Editing a minibinder against a bacterial methylase-associated X1 domain-containing protein

Target sequence: MFLSALDGFVASHSDVTLKPLEVDLVGQLPPKLRVYLYNATYPPGGRGMGEHKIQLIVPGQARNERGNFNSSGGRIPLLVGYRPDIKVFVLWDAEMYPDFAYSRNVQVLPETIYEAFAQGLGRQIRRLGSGQAEVVIAAEARQLSDAILERQKETLKRLFGAQG

Starting binder sequence: NRRRRRKIGYLEAMLVNLEEIIGNLERKVERLRRREESGEGSEDTERVMRFLERQIRIKKRLFRRVLRALRRLRAQ

The binder has 76 residues and meets the target with two helices. Its first helix runs past the target's Pro98 and Asp99, across Gly74, Ile76 and Pro77, and on to Pro31 and Lys32. Both binder helices reach a hydrophobic patch on a target helix, formed by Leu156, Leu159 and Phe160.

All structures and binding effects here are calculated estimates that only experiments could confirm. Each mutant is made from the running best, initially the starting binder, and compared with it. Edits always refer to binder residues.

What does R65W do in the second helix?

Result: Predicted binding is much weaker, and the edit is dropped. The binder's Arg65 lies against target Phe160, but with tryptophan the model finds no reliable placement for the binder. A rigid, bulky ring may not fit where a flexible chain does.

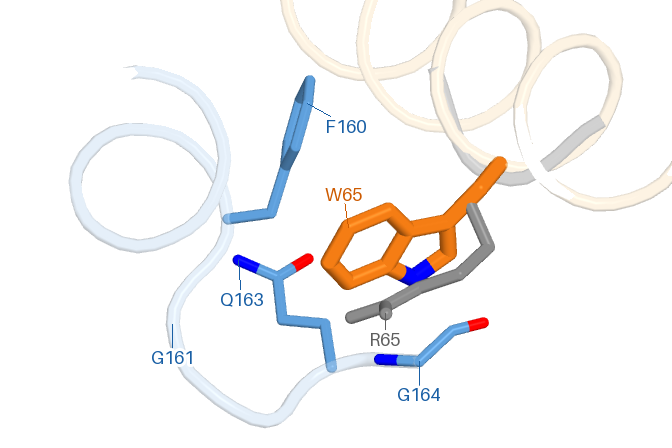
R65W near target Phe160, Gly161, Gln163 and Gly164, with the old side chain gray, the new one orange and target residues blue. In every panel, a dashed line is a polar contact in that particular model; the text counts only contacts that most of the models share.

How does R3S, near the start of the first helix, compare?

Result: The edit is predicted to be harmless but is not kept. The binder's Arg3 hydrogen-bonds to target Gln132, whereas the short serine only grazes target Glu95. Binder Arg6 also loses its hydrogen bond to target Asn68, so both bonds appear dispensable.

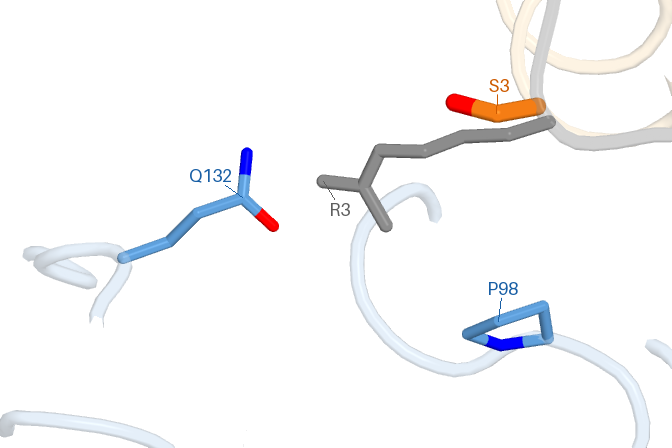
R3S with target Pro98 and Gln132.

What happens with G9K + N17V, both in the first helix?

Result: By the model, this mutant is far less likely to bind, and it is set aside. The binder's Gly9 sits just within reach of target Ser71. Its Asn17 nestles among target Pro31, Lys32 and Ile76, hydrogen-bonding to the backbone of Lys32 and Gly74. The mutant has no dependable pose. Valine cannot make those side-chain bonds and lysine may crowd the target, but the two effects cannot be separated.

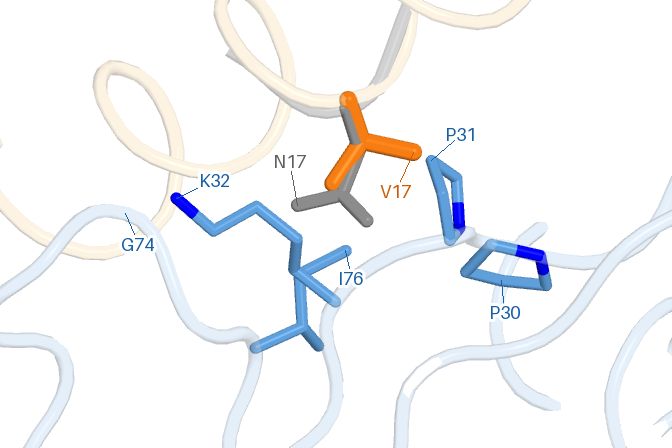
N17V, laid onto the earlier design's pose, with target Pro30, Pro31, Lys32, Gly74 and Ile76.

What is the effect of K28D in the first helix?

Result: The mutant is superior by the score and becomes the running best. Neither lysine nor aspartate keeps steady contact with the target, so contacts do not explain the gain. One possibility is that an acid eases repulsion within this very positively charged binder.

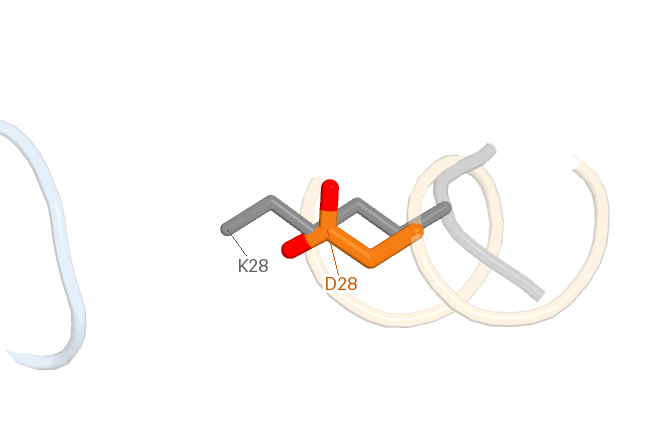
K28D, with no target residue close enough to be drawn.

What follows from V66T in the second helix?

Result: Predicted binding is about the same, and valine stays. The binder's Val66 touches target Leu156 and Phe160. Threonine, similar in shape but more polar, retains only Phe160, and binder Met14 slips off target Ile76. This much polarity seems tolerable here.

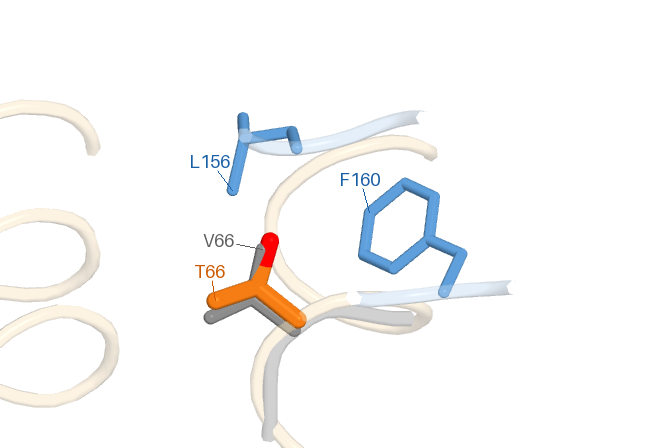
V66T with target Leu156 and Phe160.

How does N17D, in the first helix, fare?

Result: The modelled interface deteriorates sharply, so Asn17 remains. The mutant cannot be placed with confidence. Aspartate is nearly the same shape as asparagine, but it is charged and lacks the amide hydrogens that can bond to backbone carbonyls. The bonds to target Lys32 and Gly74 therefore probably matter, a reading consistent with the mutant containing N17V.

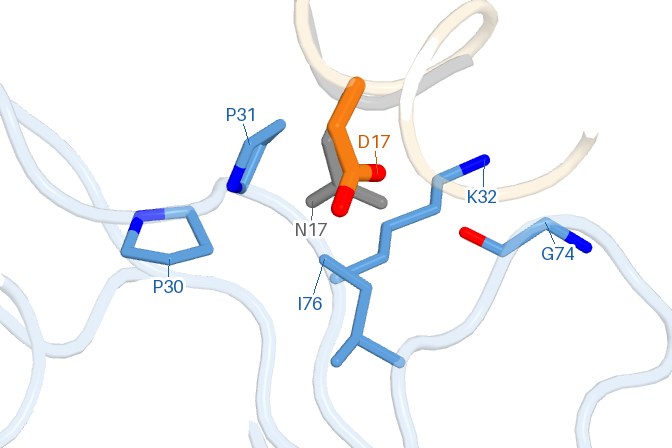
N17D with target Pro30, Pro31, Lys32, Gly74 and Ile76.

What does Q55V do in the second helix?

Result: The mutant is roughly level by the score and is not adopted. The binder's Gln55 skims target Gln28, and valine rests against it more fully. A nonpolar contact with this polar loop residue apparently adds little.

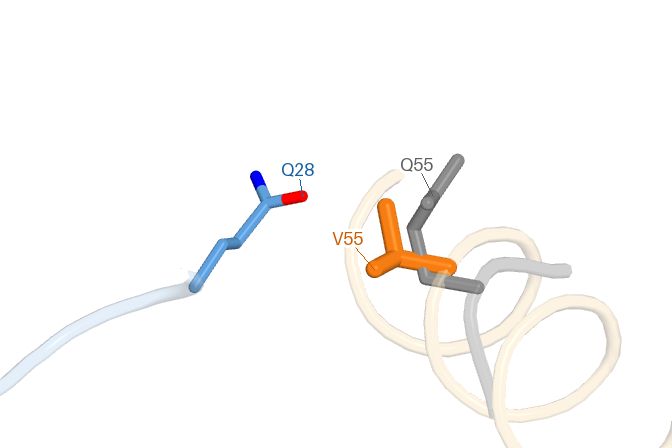
Q55V with target Gln28.

What comes of L11Q + R65K, one edit in each helix?

Result: Predicted binding is weaker, and neither edit is kept. The binder's Leu11 covers target Leu159, while glutamine shifts to Phe160. Lys65 only brushes target Phe160 and Ala162, where arginine lay firmly on Phe160. Binder Lys7 also leaves Leu159 and Leu62 leaves Phe160, although Met14 moves onto both. Poorer coverage of the hydrophobic patch is plausible, with either edit possibly responsible.

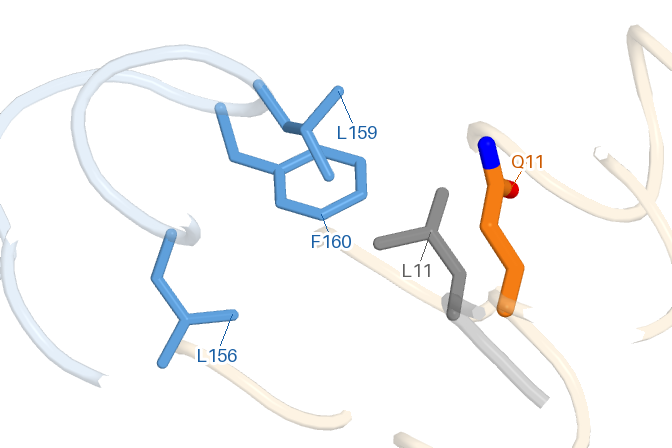
L11Q, from L11Q + R65K, with target Leu156, Leu159 and Phe160.

What about L11Q + L25E, both in the first helix?

Result: The pair is predicted to be harmful and is discarded. Binder Gln11 again moves from target Leu159 to Phe160, and the same contacts of binder Lys7 and Leu62 disappear. Position 25 stays at the fringe of target Gln28 with either side chain. The repeated pattern casts suspicion on L11Q, though it is not tested alone.

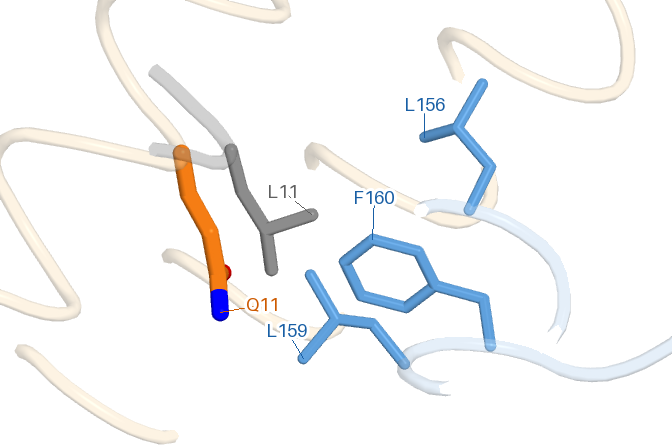
L11Q, from L11Q + L25E, with target Leu156, Leu159 and Phe160.

How does R6H, early in the first helix, compare?

Result: The modelled interface improves, making this the running best. The binder's Arg6 forms a salt bridge with target Asp99, hydrogen-bonds to Asn68 and touches Pro98. Histidine keeps only the Pro98 contact, but settles against target Glu95 and hydrogen-bonds to its backbone. Binder Arg2 meanwhile lies closer against Asp99. A compact ring with a backbone bond may suit this spot better than a long, mobile chain.

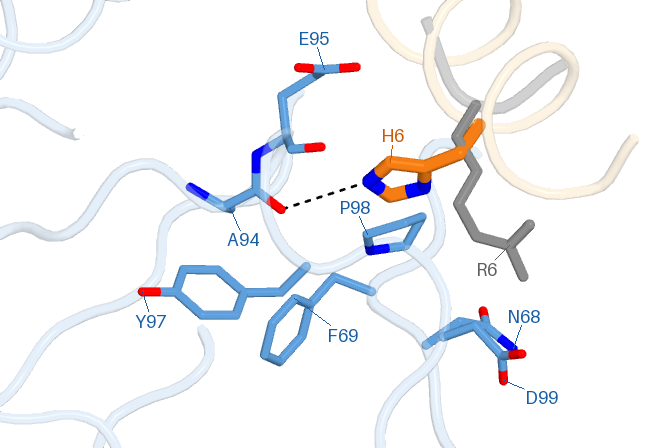
R6H with target Asn68, Phe69, Ala94, Glu95, Tyr97, Pro98 and Asp99.

What happens with Y10L + L73G, in the first and second helices respectively?

Result: This mutant is inferior by the score and goes no further. The binder's Tyr10 spans target Ile76, Pro77, Glu95 and Thr155 and hydrogen-bonds to Gln152, while leucine reaches only Ile76 and Glu95. Position 73 has no lasting target contact either way, but glycine tends to destabilize helices. Either edit could account for the loss.

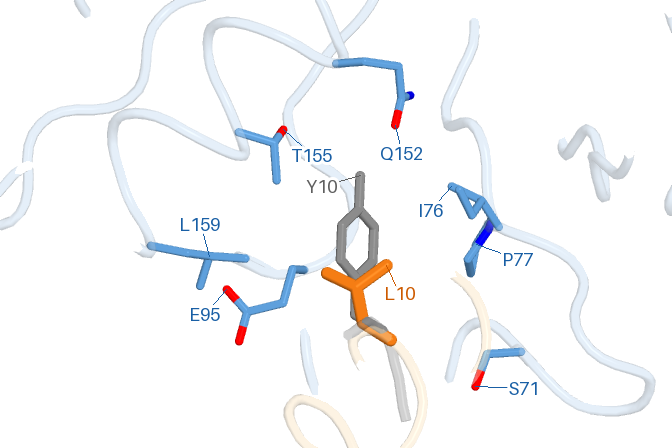
Y10L with target Ser71, Ile76, Pro77, Glu95, Gln152, Thr155 and Leu159.

What is the effect of Y10M + I21Q in the first helix?

Result: Predicted binding is stronger, and both edits enter the running best. Binder Met10 lies against target Pro77, Ala94 and Glu95, giving up tyrosine's bond to Gln152. Where binder Ile21 touched only target Pro31, glutamine lines Leu29, Pro30 and Pro31 and hydrogen-bonds to Gln152 and the Gln28 backbone. Nearby, binder Leu11 gains target Phe160, and Met14 trades Ile76 and Leu156 for Leu159. Glutamine may take over tyrosine's polar role while flexible methionine fits the space left, but neither edit can be credited alone.

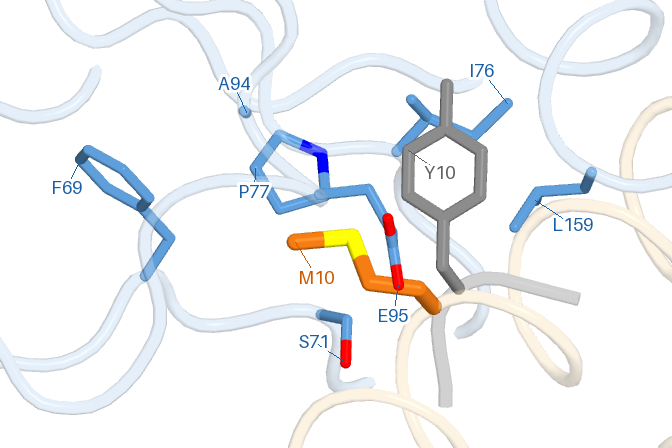
Y10M with target Phe69, Ser71, Ile76, Pro77, Ala94, Glu95 and Leu159.

What does L11N do in the first helix?

Result: The edit is predicted to be neutral and is not retained. The binder's Leu11 now rests on target Phe160, which asparagine hardly reaches. Binder Met14 swings from target Leu159 to Ile76, Gln152 and Leu156, perhaps compensating. Polarity at position 11 is thus not always costly, despite the results with L11Q in an earlier background.

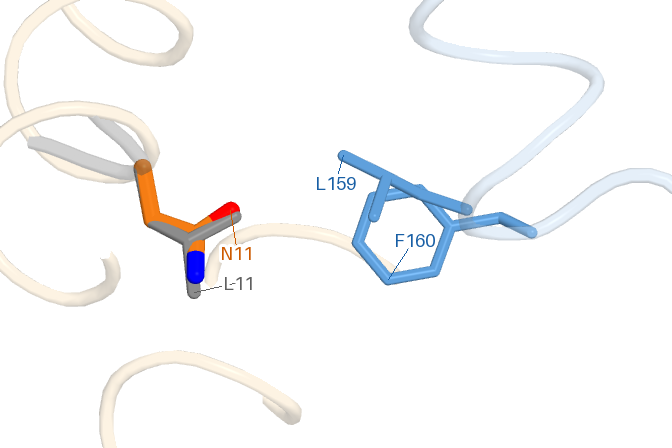
L11N with target Leu159 and Phe160.

How does R64E, in the second helix, fare?

Result: Predicted binding is essentially unchanged, and arginine stays. Neither side chain engages the target steadily. K28D also reverses a charge away from the interface, so such reversals are evidently no general recipe.

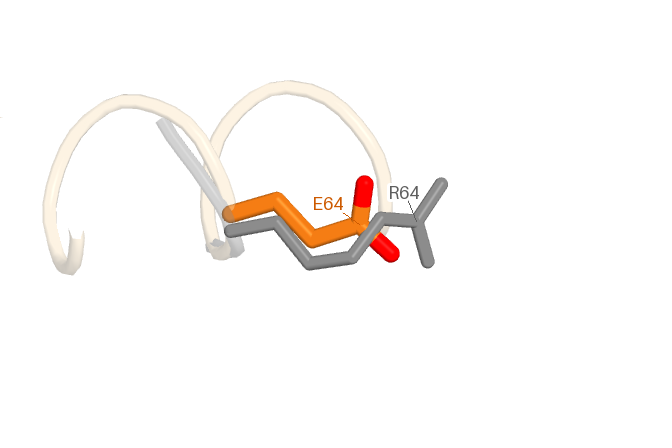
R64E, with no target residue near enough to be drawn.

What follows from M14Y + V16T in the first helix?

Result: The model rates this mutant less likely to bind, and it is left behind. Binder Tyr14 contacts target Ile76, Gln152, Thr155 and Leu156 in place of methionine's Leu159. Thr16 keeps valine's contact with target Gly74 but loses Lys32, and binder Leu11 and Leu62 change partners. The ring may disturb neighboring packing, or the threonine may be responsible. More contacts do not guarantee a gain.

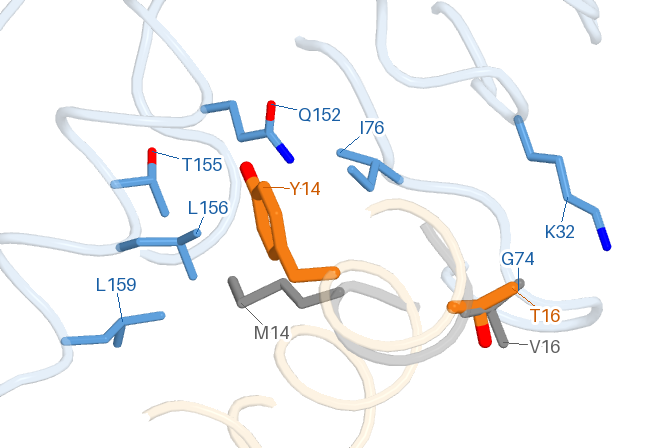
M14Y + V16T with target Lys32, Gly74, Ile76, Gln152, Thr155, Leu156 and Leu159.

What comes of N24H in the first helix?

Result: The modelled interface holds steady, and the edit is not taken up. Asparagine and histidine both merely graze target Gly27, probably too lightly to matter.

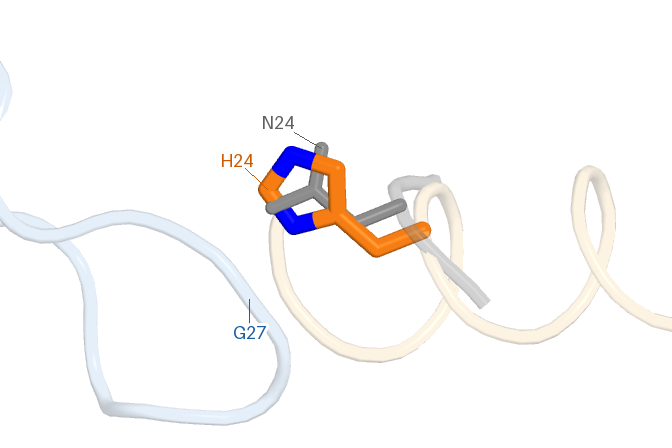
N24H with target Gly27.

The overall best carries R6H + Y10M + I21Q + K28D. It is far superior to the starting binder by the score, and its interface is predicted with confidence.

Final binder sequence: NRRRRHKIGMLEAMLVNLEEQIGNLERDVERLRRREESGEGSEDTERVMRFLERQIRIKKRLFRRVLRALRRLRAQ

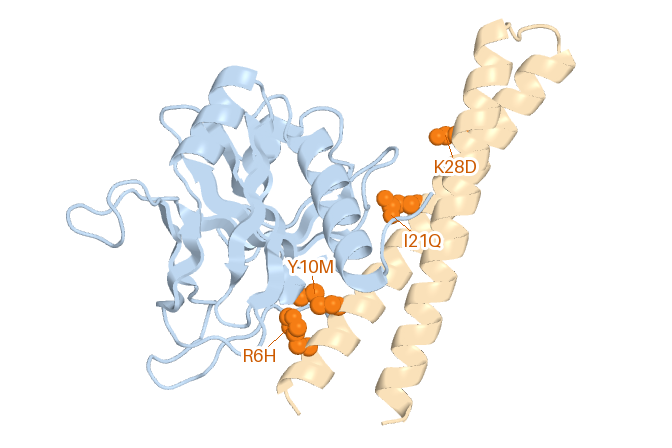
The whole final complex, with the target pale blue, the binder pale orange and side chains that differ from the start as orange spheres.

For this target, the predictions favor side chains that hydrogen-bond to its backbone: asparagine at binder position 17 for Lys32 and Gly74, and histidine at 6 for Glu95. They also favor glutamine at 21, bridging target Gln28 and Gln152, together with methionine at 10 beside Pro77 and Ala94. Aspartate at 28 is preferred for reasons the contacts leave open.

The target's Leu156, Leu159 and Phe160 are covered by the binder's nonpolar Leu11, Met14, Leu62, Val66 and Ala69, along with Arg65, which also bonds to the Phe160 backbone. Asparagine at 11 or threonine at 66 is tolerated, and the single edits at 3, 24, 55 and 64 make little predicted difference. The clearest things to avoid are aspartate at 17 and tryptophan at 65. G9K, Y10L, L11Q, M14Y, V16T, N17V, L25E, R65K and L73G warrant caution, though each is disfavored only as part of a pair.